Client: The target is fluoroacetyl-CoA thioesterase from Actinomycetes: MKVQPGLSAEFRVEVGATDTAVAVGSGDVAVLATPRVVALAEHATVLALRGRLSSAQTSVGIEVSVRHRRPSPPGTVLTVAARLAEVDGPRLAFRVVVHDGDLPVADGTIRRTIVDRASFLARAGER

The starting antibody Fv, numbered sequentially along its heavy (HC) and light (LC) chains, is: VH: QVQLVQSGAEVKKPGASVKVSCKAFGYTFTDYLIHWVRQAPGQGLEWVGWISPDNGNTNYAQKFQGRVTMTRDTSISTAYMELSRLRSDDTAVYYCARGDVFRYIIDIWGQGTMVTVSS VL: DIQMTQSPSSVSASVGDRVTIACRASESVFTELNWYQQRPGKAPQLLIYAASTLQSGVPSRFSGSGSGTDFTLTINSLQPEDFATYYCQQDWFSQLTFGGGTKLEIK

Modelled complex:
């Protein structure tokens, strides 16, 4: 399987009441929470790698930089997309965008690293 | 001052190869991509590909795959584009240009190198 | 590959006029769309990136708009130095593509 610049994915999602800042504790208003924007963008990066890693491999997020530009009330349908921009050994750099139709909602960058699944989990268990 | 300075004009026969250089000044060479874009006389812009000076990775336009090779020498902040098996329709000005790694925004262009292919 | 279609291919206008140039992508590129100006005999220069953000040093008479597949460059109150060729370019997909260009000529 080949991980190279240009891999991409997109998906649509409807903002639910449980995705709001008040619901997740990141603010006191009933619009899409910034942490949930980050989670959606990261999911797009996972989707972009689907079928490209061996069963012994996985990827983990290591850095997120996202600007959340527009509030989205519950019921808003968002398009979330990621594109792999650069590969440096196991390190992956993604461009991510979130749109409400033609309206930009958020954009940014996400870094992931490819790791051996068993080794990573073993190290996470150590004190 | 940020700038890209390219090698001089080249005249080649069909079947030959050409190698154009692009030297970067005024910024950290390995922080940005180098794109190559060509323009035939009287025609529009055509993307040839990019190289990452940091790791040497390349991405070529499908039309040029198999005929173009992009390299760099980070010790002298210089990128190179070599185009082989030249034909008359490769006659163009070849630009190098600096691009952002994440968004691929091309913000600084070299002066261009005229490559003429004629028999 | 994503096709970028510019219209018109050329336009004649006078100093002081307002001109709009259209660019259409064959698939959505979100806001990942840039505009370049090329004066005769010169290298291209970046005018606008991310559909609507002016590059530093670009006069405010230039503006960009659009998202998805349909984009517009607008020049308000044309100046003599604005007579040039304008190119759109998408940078969402890994095969970067330019539009065919729009030549803006003095009437």
């Amino acid at each position: 399987m080949k991980v190279q610049p240009g891999l991409s994915a997109e998906f649509r999602v409807e903002v639910g009441a449980t995705d709001t800042a008040v619901a997740v504790g990141s603010g006191d208003v009933a619009v899409l929470a910034t942490p949930r924007v980050v989670a959606l963008a990261e999911h797009a990066t996972v989707l972009a790698l689907r079928g490209r890693l061996s069963s012994a491999q996985t990827s983990v997020g290591i850095e997120v930089s996202v600007r959340h530009r527009r509030p989205s009330p519950p019921g808003t349908v968002l398009t979330v997309a990621a594109r792999l921009a650069e590969v440096d050994g196991p390190r992956l750099a993604f461009r991510v965008v979130v749109h409400d139709g033609d309206l930009p909602v958020a954009d940014g960058t996400i870094r992931r690293t490819i790791v051996d699944r068993a080794s990573f989990l073993a190290r996470a268990g150590e004190r | 001052q940020v700038q890209l300075v390219q090698s001089g004009a080249e005249v080649k026969k069909p079947g030959a190869s050409v190698k154009v250089s692009c030297k970067a000044f005024g910024y950290t060479f390995t922080d940005y991509l180098i794109h190559w874009v060509r323009q035939a006389p009287g025609q529009g812009l055509e993307w040839v590909g990019w190289i990452s000076p940091d790791n040497g990775n390349t991405n070529y336009a499908q039309k040029f795959q198999g005929r173009v090779t992009m390299t760099r020498d980070t010790s002298i902040s210089t990128a190179y584009m070599e185009l082989s098996r030249l034909r008359s329709d490769d006659t163009a000005v070849y630009y190098c240009a600096r691009g952002d790694v994440f968004r691929y925004i091309i913000d600084i262009w070299g002066q261009g190198t005229m490559v003429t292919v004629s028999s | 590959d994503i096709q970028m279609t510019q219209s018109p291919s050329s336009v004649s206008a006078s100093v002081g006029d307002r001109v709009t140039i259209a660019c259409r992508a064959s698939e959505s590129v979100f806001t990942e769309l840039n505009w370049y100006q090329q004066r005769p005999g010169k290298a291209p220069q970046l005018l606008i990136y991310a559909a609507s953000t002016l590059q530093s040093g670009v006069p405010s008479r230039f503006s960009g708009s659009g998202s998805g597949t349909d984009f517009t460059l607008t020049i308000n109150s044309l100046q003599p130095e604005d007579f040039a060729t304008y190119y759109c370019q998408q940078d969402w997909f890994s095969q970067l593509t330019f539009g065919g260009g729009t030549k803006l000529e003095i009437k």

Consultant: All structures and binding effects here are inferred by computation rather than measured.

Client: Does the HC Y104D mutant hold on to the target more tightly than the start, our first reference?

Consultant: Seemingly not; its predicted grip loosens greatly. In CDR-H3, HC Y104 lies against target R83 and A85, hydrogen bonding to R83 and the A85 backbone. The mutant cannot be placed reliably, but a short, charged aspartate probably cannot cover that surface or reach that backbone.

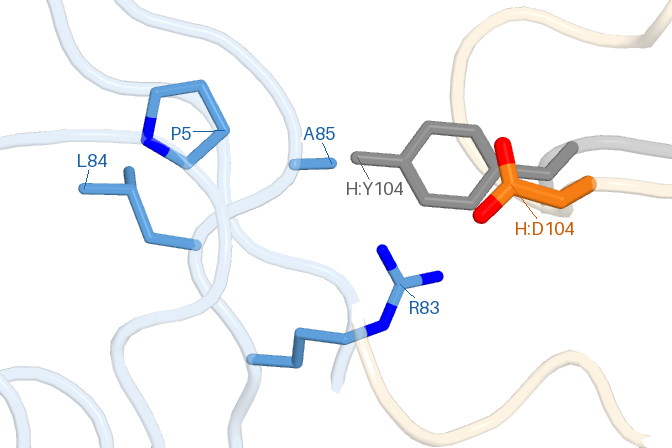
HC Y104D is shown with the old side chain gray, the new one orange, and target P5, R83, L84 and A85 blue. Each close-up shows one of several predicted models, with close polar atoms joined by dashes; the description keeps to bonds found in a majority of the models.

Client: Would HC F102I bind less well than the reference?

Consultant: No, it is predicted to bind far better, and becomes the reference. The phenylalanine rests on target A93, T109 and R111. Isoleucine keeps the backbone hydrogen bond to target R83 and settles against A85, R95 and T109. Its compact, branched shape may suit this strand surface better, even though HC S52 loses a hydrogen bond to target E86.

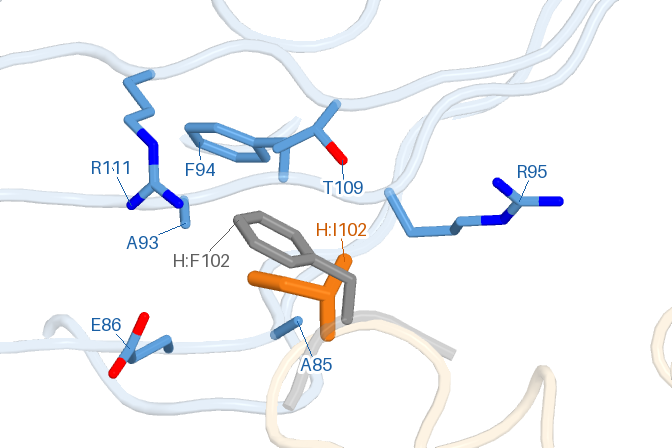
HC F102I is shown with target A85, A93, R95, T109 and R111.

Client: Does HC I102E raise, lower or preserve binding?

Consultant: It lowers predicted binding sharply, so isoleucine stays. Glutamate gains a salt bridge with target R111 and a hydrogen bond to T109, but gives up the packing against A85 and R95 and approaches the acidic E86. LC S67 also stops resting against target D102. Repulsion and lost packing plausibly outweigh the new polar contacts.

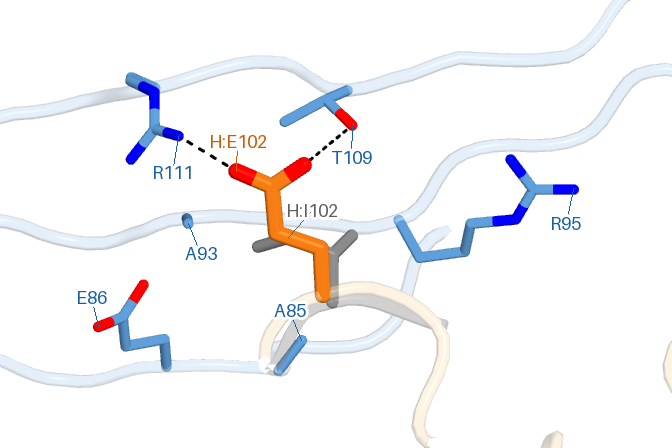
HC I102E appears beside target A85, E86, R95, T109 and R111.

Client: Is LC F30H with LC E32R predicted to strengthen or weaken binding?

Consultant: It is predicted to weaken it greatly, and neither is kept. In CDR-L1, LC F30 covers target T79, A81, V97 and H99, while LC E32 forms a salt bridge with target R95. The mutant's placement is uncertain. Histidine is more polar than phenylalanine, and arginine could repel target R95, but their effects cannot be separated.

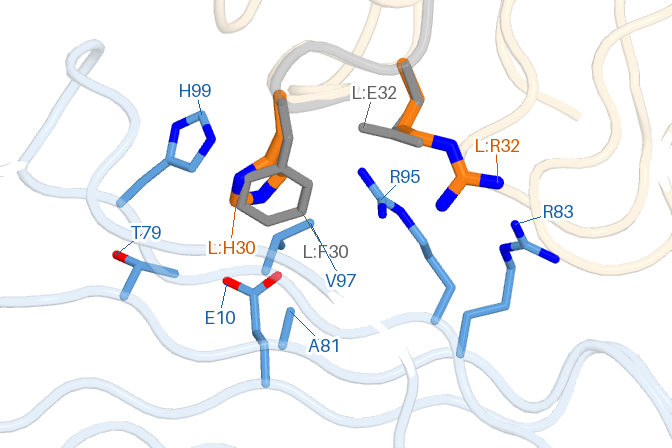
LC F30H and LC E32R are overlaid on the reference pose near target T79, A81, R95, V97 and H99.

Client: Does HC R103T together with LC F93S tend to improve or spoil binding?

Consultant: It tends to improve predicted binding, and both replacements enter the reference. HC R103 presses against target R95, bringing positive charges together. Threonine keeps that packing without the charge, and its backbone hydrogen bonds to target R83. LC position 93 makes no lasting contact with either side chain. Relief of repulsion is a reasonable explanation, though neither replacement is assessed alone.

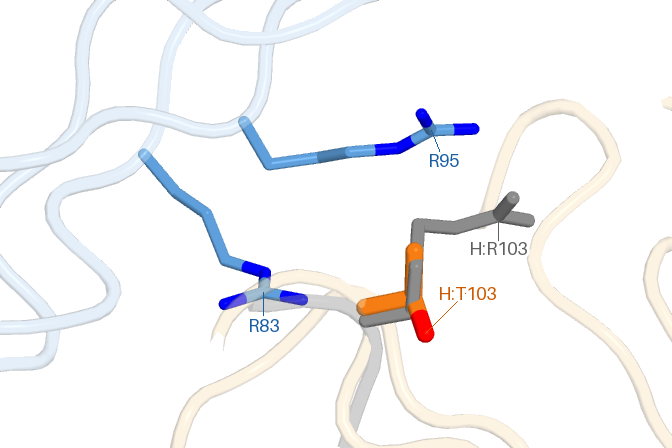
HC R103T is shown with target R83 and R95.

Client: Would HC W50S with LC F30N disrupt binding?

Consultant: Yes, modelled binding is severely disrupted, so the reference stands. HC W50 leans on target P5, and LC F30 covers the patch around target A81 and V97. No dependable arrangement emerges for the mutant. Exchanging both rings for small polar groups presumably removes hydrophobic packing, but either replacement could dominate.

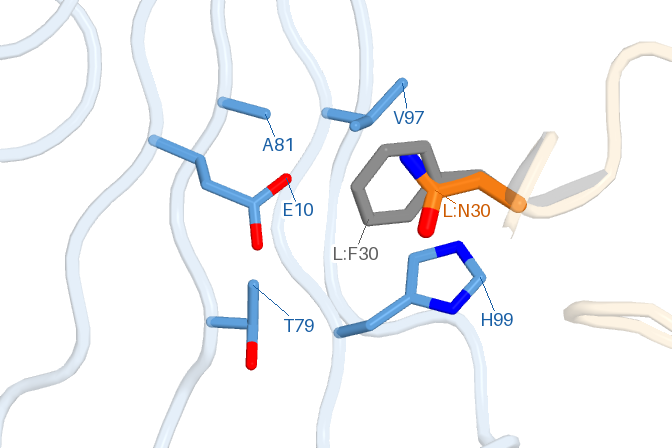
LC F30N is overlaid on the reference pose near target T79, A81, V97 and H99.

Client: Does HC S52N hold the target more tightly?

Consultant: Seemingly not; its predicted grip stays similar, and serine is retained. In the reference, this CDR-H2 serine has no persistent partner, whereas asparagine hydrogen bonds to target E86. Such a bond may do little more than repay the cost of displacing water.

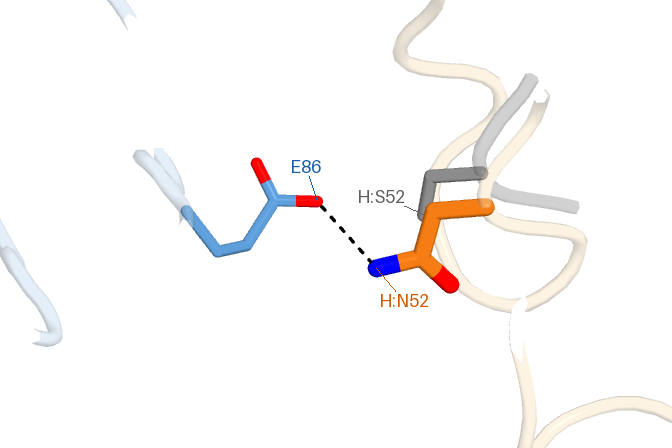
HC S52N appears beside target E86.

Client: Would HC Y104G bind less well than the reference?

Consultant: Yes, far less well by prediction, so it is dropped. Glycine preserves neither the tyrosine's packing against target R83 and A85 nor its bond to the A85 backbone. HC N55 also loses its bond to the target V87 backbone, and HC T103 leaves target R95, suggesting that the tyrosine helps seat other residues.

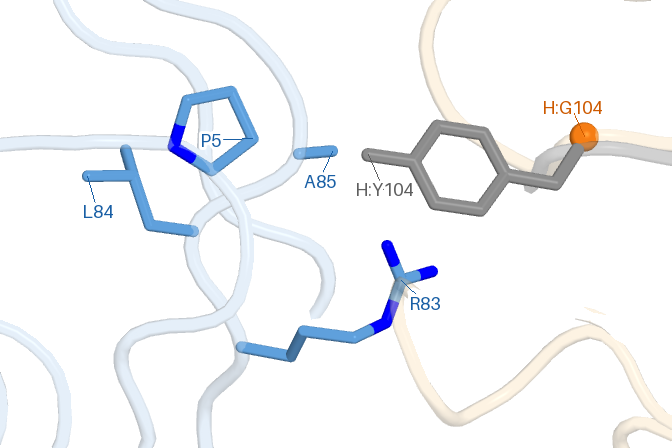
HC Y104G is shown with target P5, R83, L84 and A85.

Client: Does HC Y104L raise, lower or preserve binding?

Consultant: It lowers computed binding greatly, and tyrosine stays. Leucine still lies against target R83, but loses both the packing and the backbone hydrogen bond at A85. Hydrophobic bulk alone appears insufficient here.

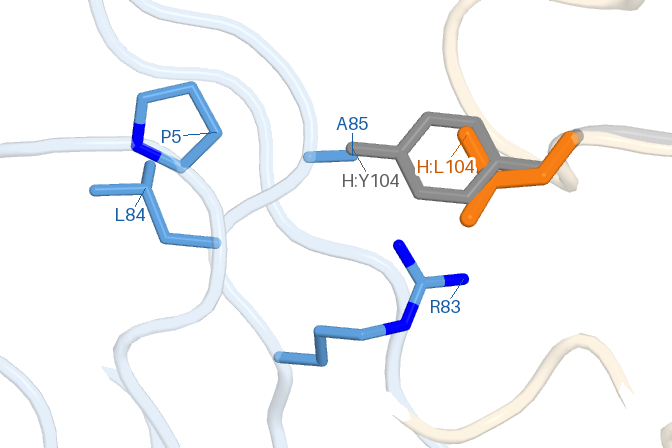
HC Y104L appears near target R83, L84 and A85.

Client: Is HC Y104T predicted to strengthen or weaken binding?

Consultant: It is predicted to weaken it severely, leaving the reference unchanged. Threonine only grazes target R83 and makes none of the tyrosine's contacts with A85. It has a hydroxyl, but probably needs the length of the ring to deliver it to the target backbone.

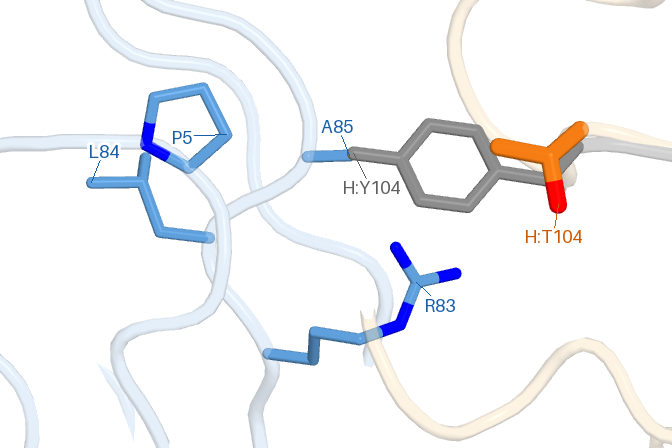
HC Y104T is drawn with target R83, L84 and A85.

Client: Does HC D54K tend to improve or spoil binding?

Consultant: It tends to improve predicted binding, and this mutant becomes the reference. The CDR-H2 aspartate sits close to target D88, another negative charge. Lysine instead forms salt bridges with target E86 and D88, apparently turning repulsion into attraction.

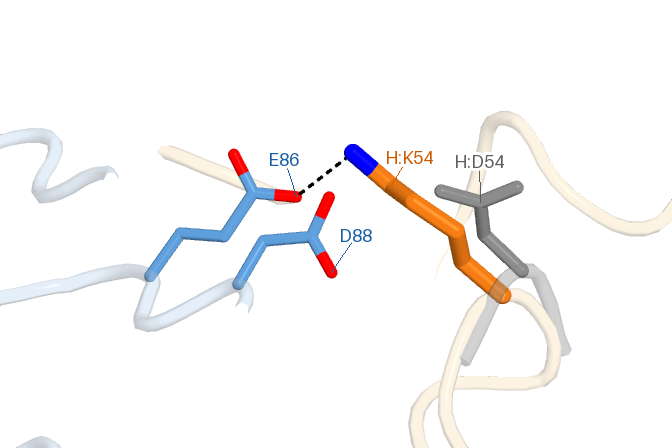
HC D54K is shown with target E86 and D88.

Client: Would LC T31S disrupt binding?

Consultant: No, modelled binding looks undisturbed, and the reference keeps threonine. Both side chains merely brush target H99 and P104, so the methyl group that serine lacks seems to contribute little.

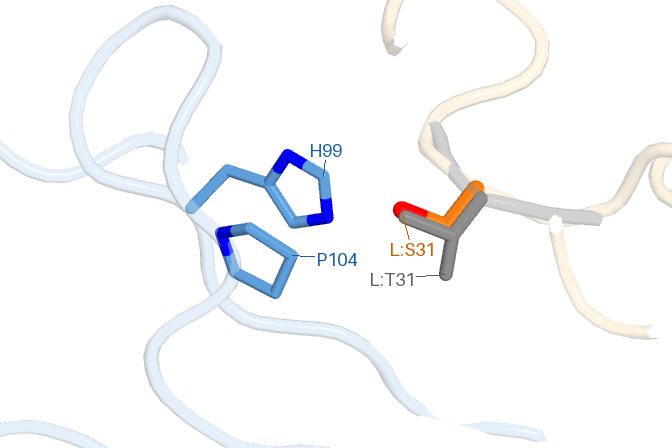
LC T31S appears beside target H99 and P104.

Client: Does HC T103D hold on more tightly?

Consultant: Seemingly not; its predicted grip loosens, so threonine stays. Threonine rests against target R95 and bonds through its backbone to R83, whereas aspartate hardly meets either. An acid might seem suited to those arginines, but no salt bridge appears, and the lost close contact probably explains the decline.

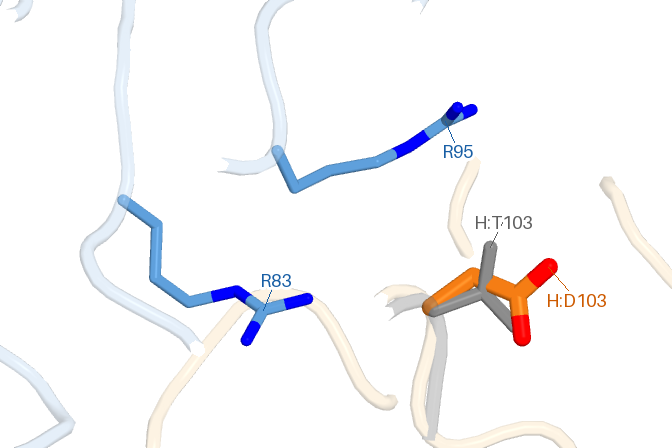
HC T103D is drawn with target R83 and R95.

Client: Would HC N57V with LC F30V bind less well than the reference?

Consultant: No, it is expected to bind about as well, and neither is carried forward. HC V57 loses the asparagine's bond to the target V87 backbone, while LC V30 keeps target A81 and V97 but leaves T79 and H99. HC N55 also loses its bond to target V87, and HC V101 its packing against target E86.

In return, HC I102 meets target A85, LC T31 settles against target H99, and LC S67 switches its hydrogen bond from the backbone of target D102 to that of G101. These shifts may offset the losses, though each replacement's own effect is unknown.

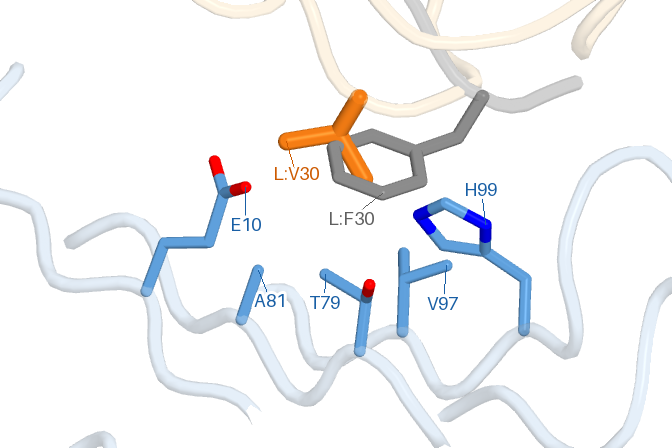
LC F30V is shown with target T79, A81, V97 and H99.

Client: Does HC N55Y raise, lower or preserve binding?

Consultant: It lowers predicted binding, so asparagine stays. HC N55 hydrogen bonds to target D88 and the V87 backbone. Tyrosine keeps the D88 bond and lies against target E86 and D88, but loses the V87 bond. HC K54 also loses its salt bridges, and HC N57 its bond to target V87, suggesting that the ring crowds out its neighbours.

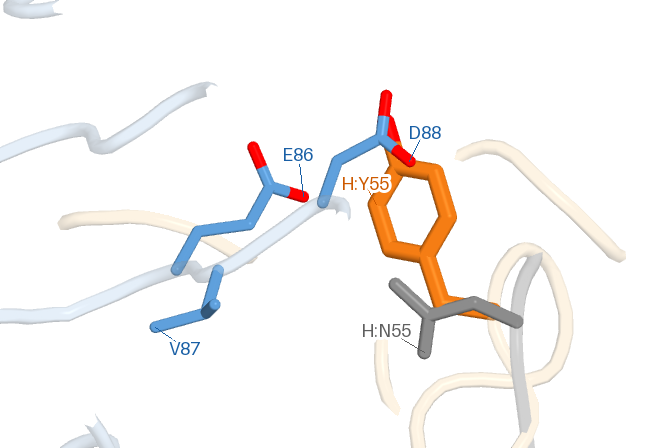
HC N55Y appears beside target E86, V87 and D88.

Client: Which design ranks best overall?

Consultant: The one carrying HC D54K, HC F102I, HC R103T and LC F93S. It is predicted to bind far better than the start, with a confidently modelled interface: VH: QVQLVQSGAEVKKPGASVKVSCKAFGYTFTDYLIHWVRQAPGQGLEWVGWISPKNGNTNYAQKFQGRVTMTRDTSISTAYMELSRLRSDDTAVYYCARGDVITYIIDIWGQGTMVTVSS VL: DIQMTQSPSSVSASVGDRVTIACRASESVFTELNWYQQRPGKAPQLLIYAASTLQSGVPSRFSGSGSGTDFTLTINSLQPEDFATYYCQQDWSSQLTFGGGTKLEIK

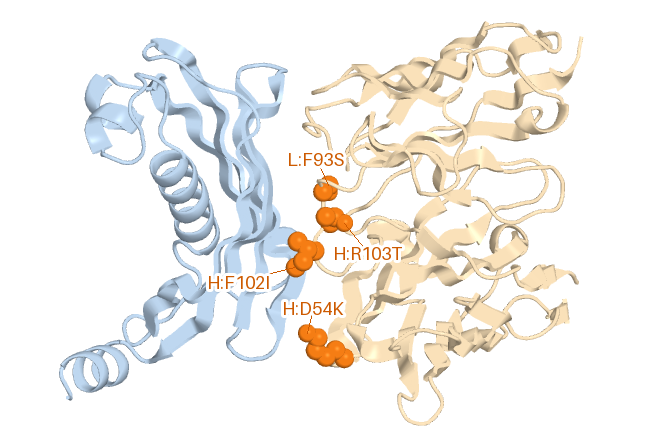
The final complex shows the target in pale blue, the binder in pale orange, and side chains differing from the start as orange spheres.

Client: What does this target want from a binder?

Consultant: The predictions favor a CDR-H3 fitted closely against target R83, A85 and R95. That means tyrosine at HC 104, combining a ring with a far-reaching hydroxyl, and a branched hydrophobic isoleucine at HC 102. Neutral threonine is favored at HC 103, though its gain over arginine comes alongside LC F93S.

Facing target E86 and D88, they favor a positive charge at HC 54 and a compact hydrogen bonding residue at HC 55. They also support keeping aromatic HC W50, a hydrophobic side chain at LC 30 and acidic LC E32, although that evidence comes from paired replacements. LC W92 packs broadly around target R83 and V97 but is never varied.

The predictions argue against acids at HC 54, 102, 103 or 104, smaller substitutes for HC Y104, and a bulky ring at HC 55. An added hydrogen bond or salt bridge does not ensure better predicted binding, especially when existing contacts are lost to make it.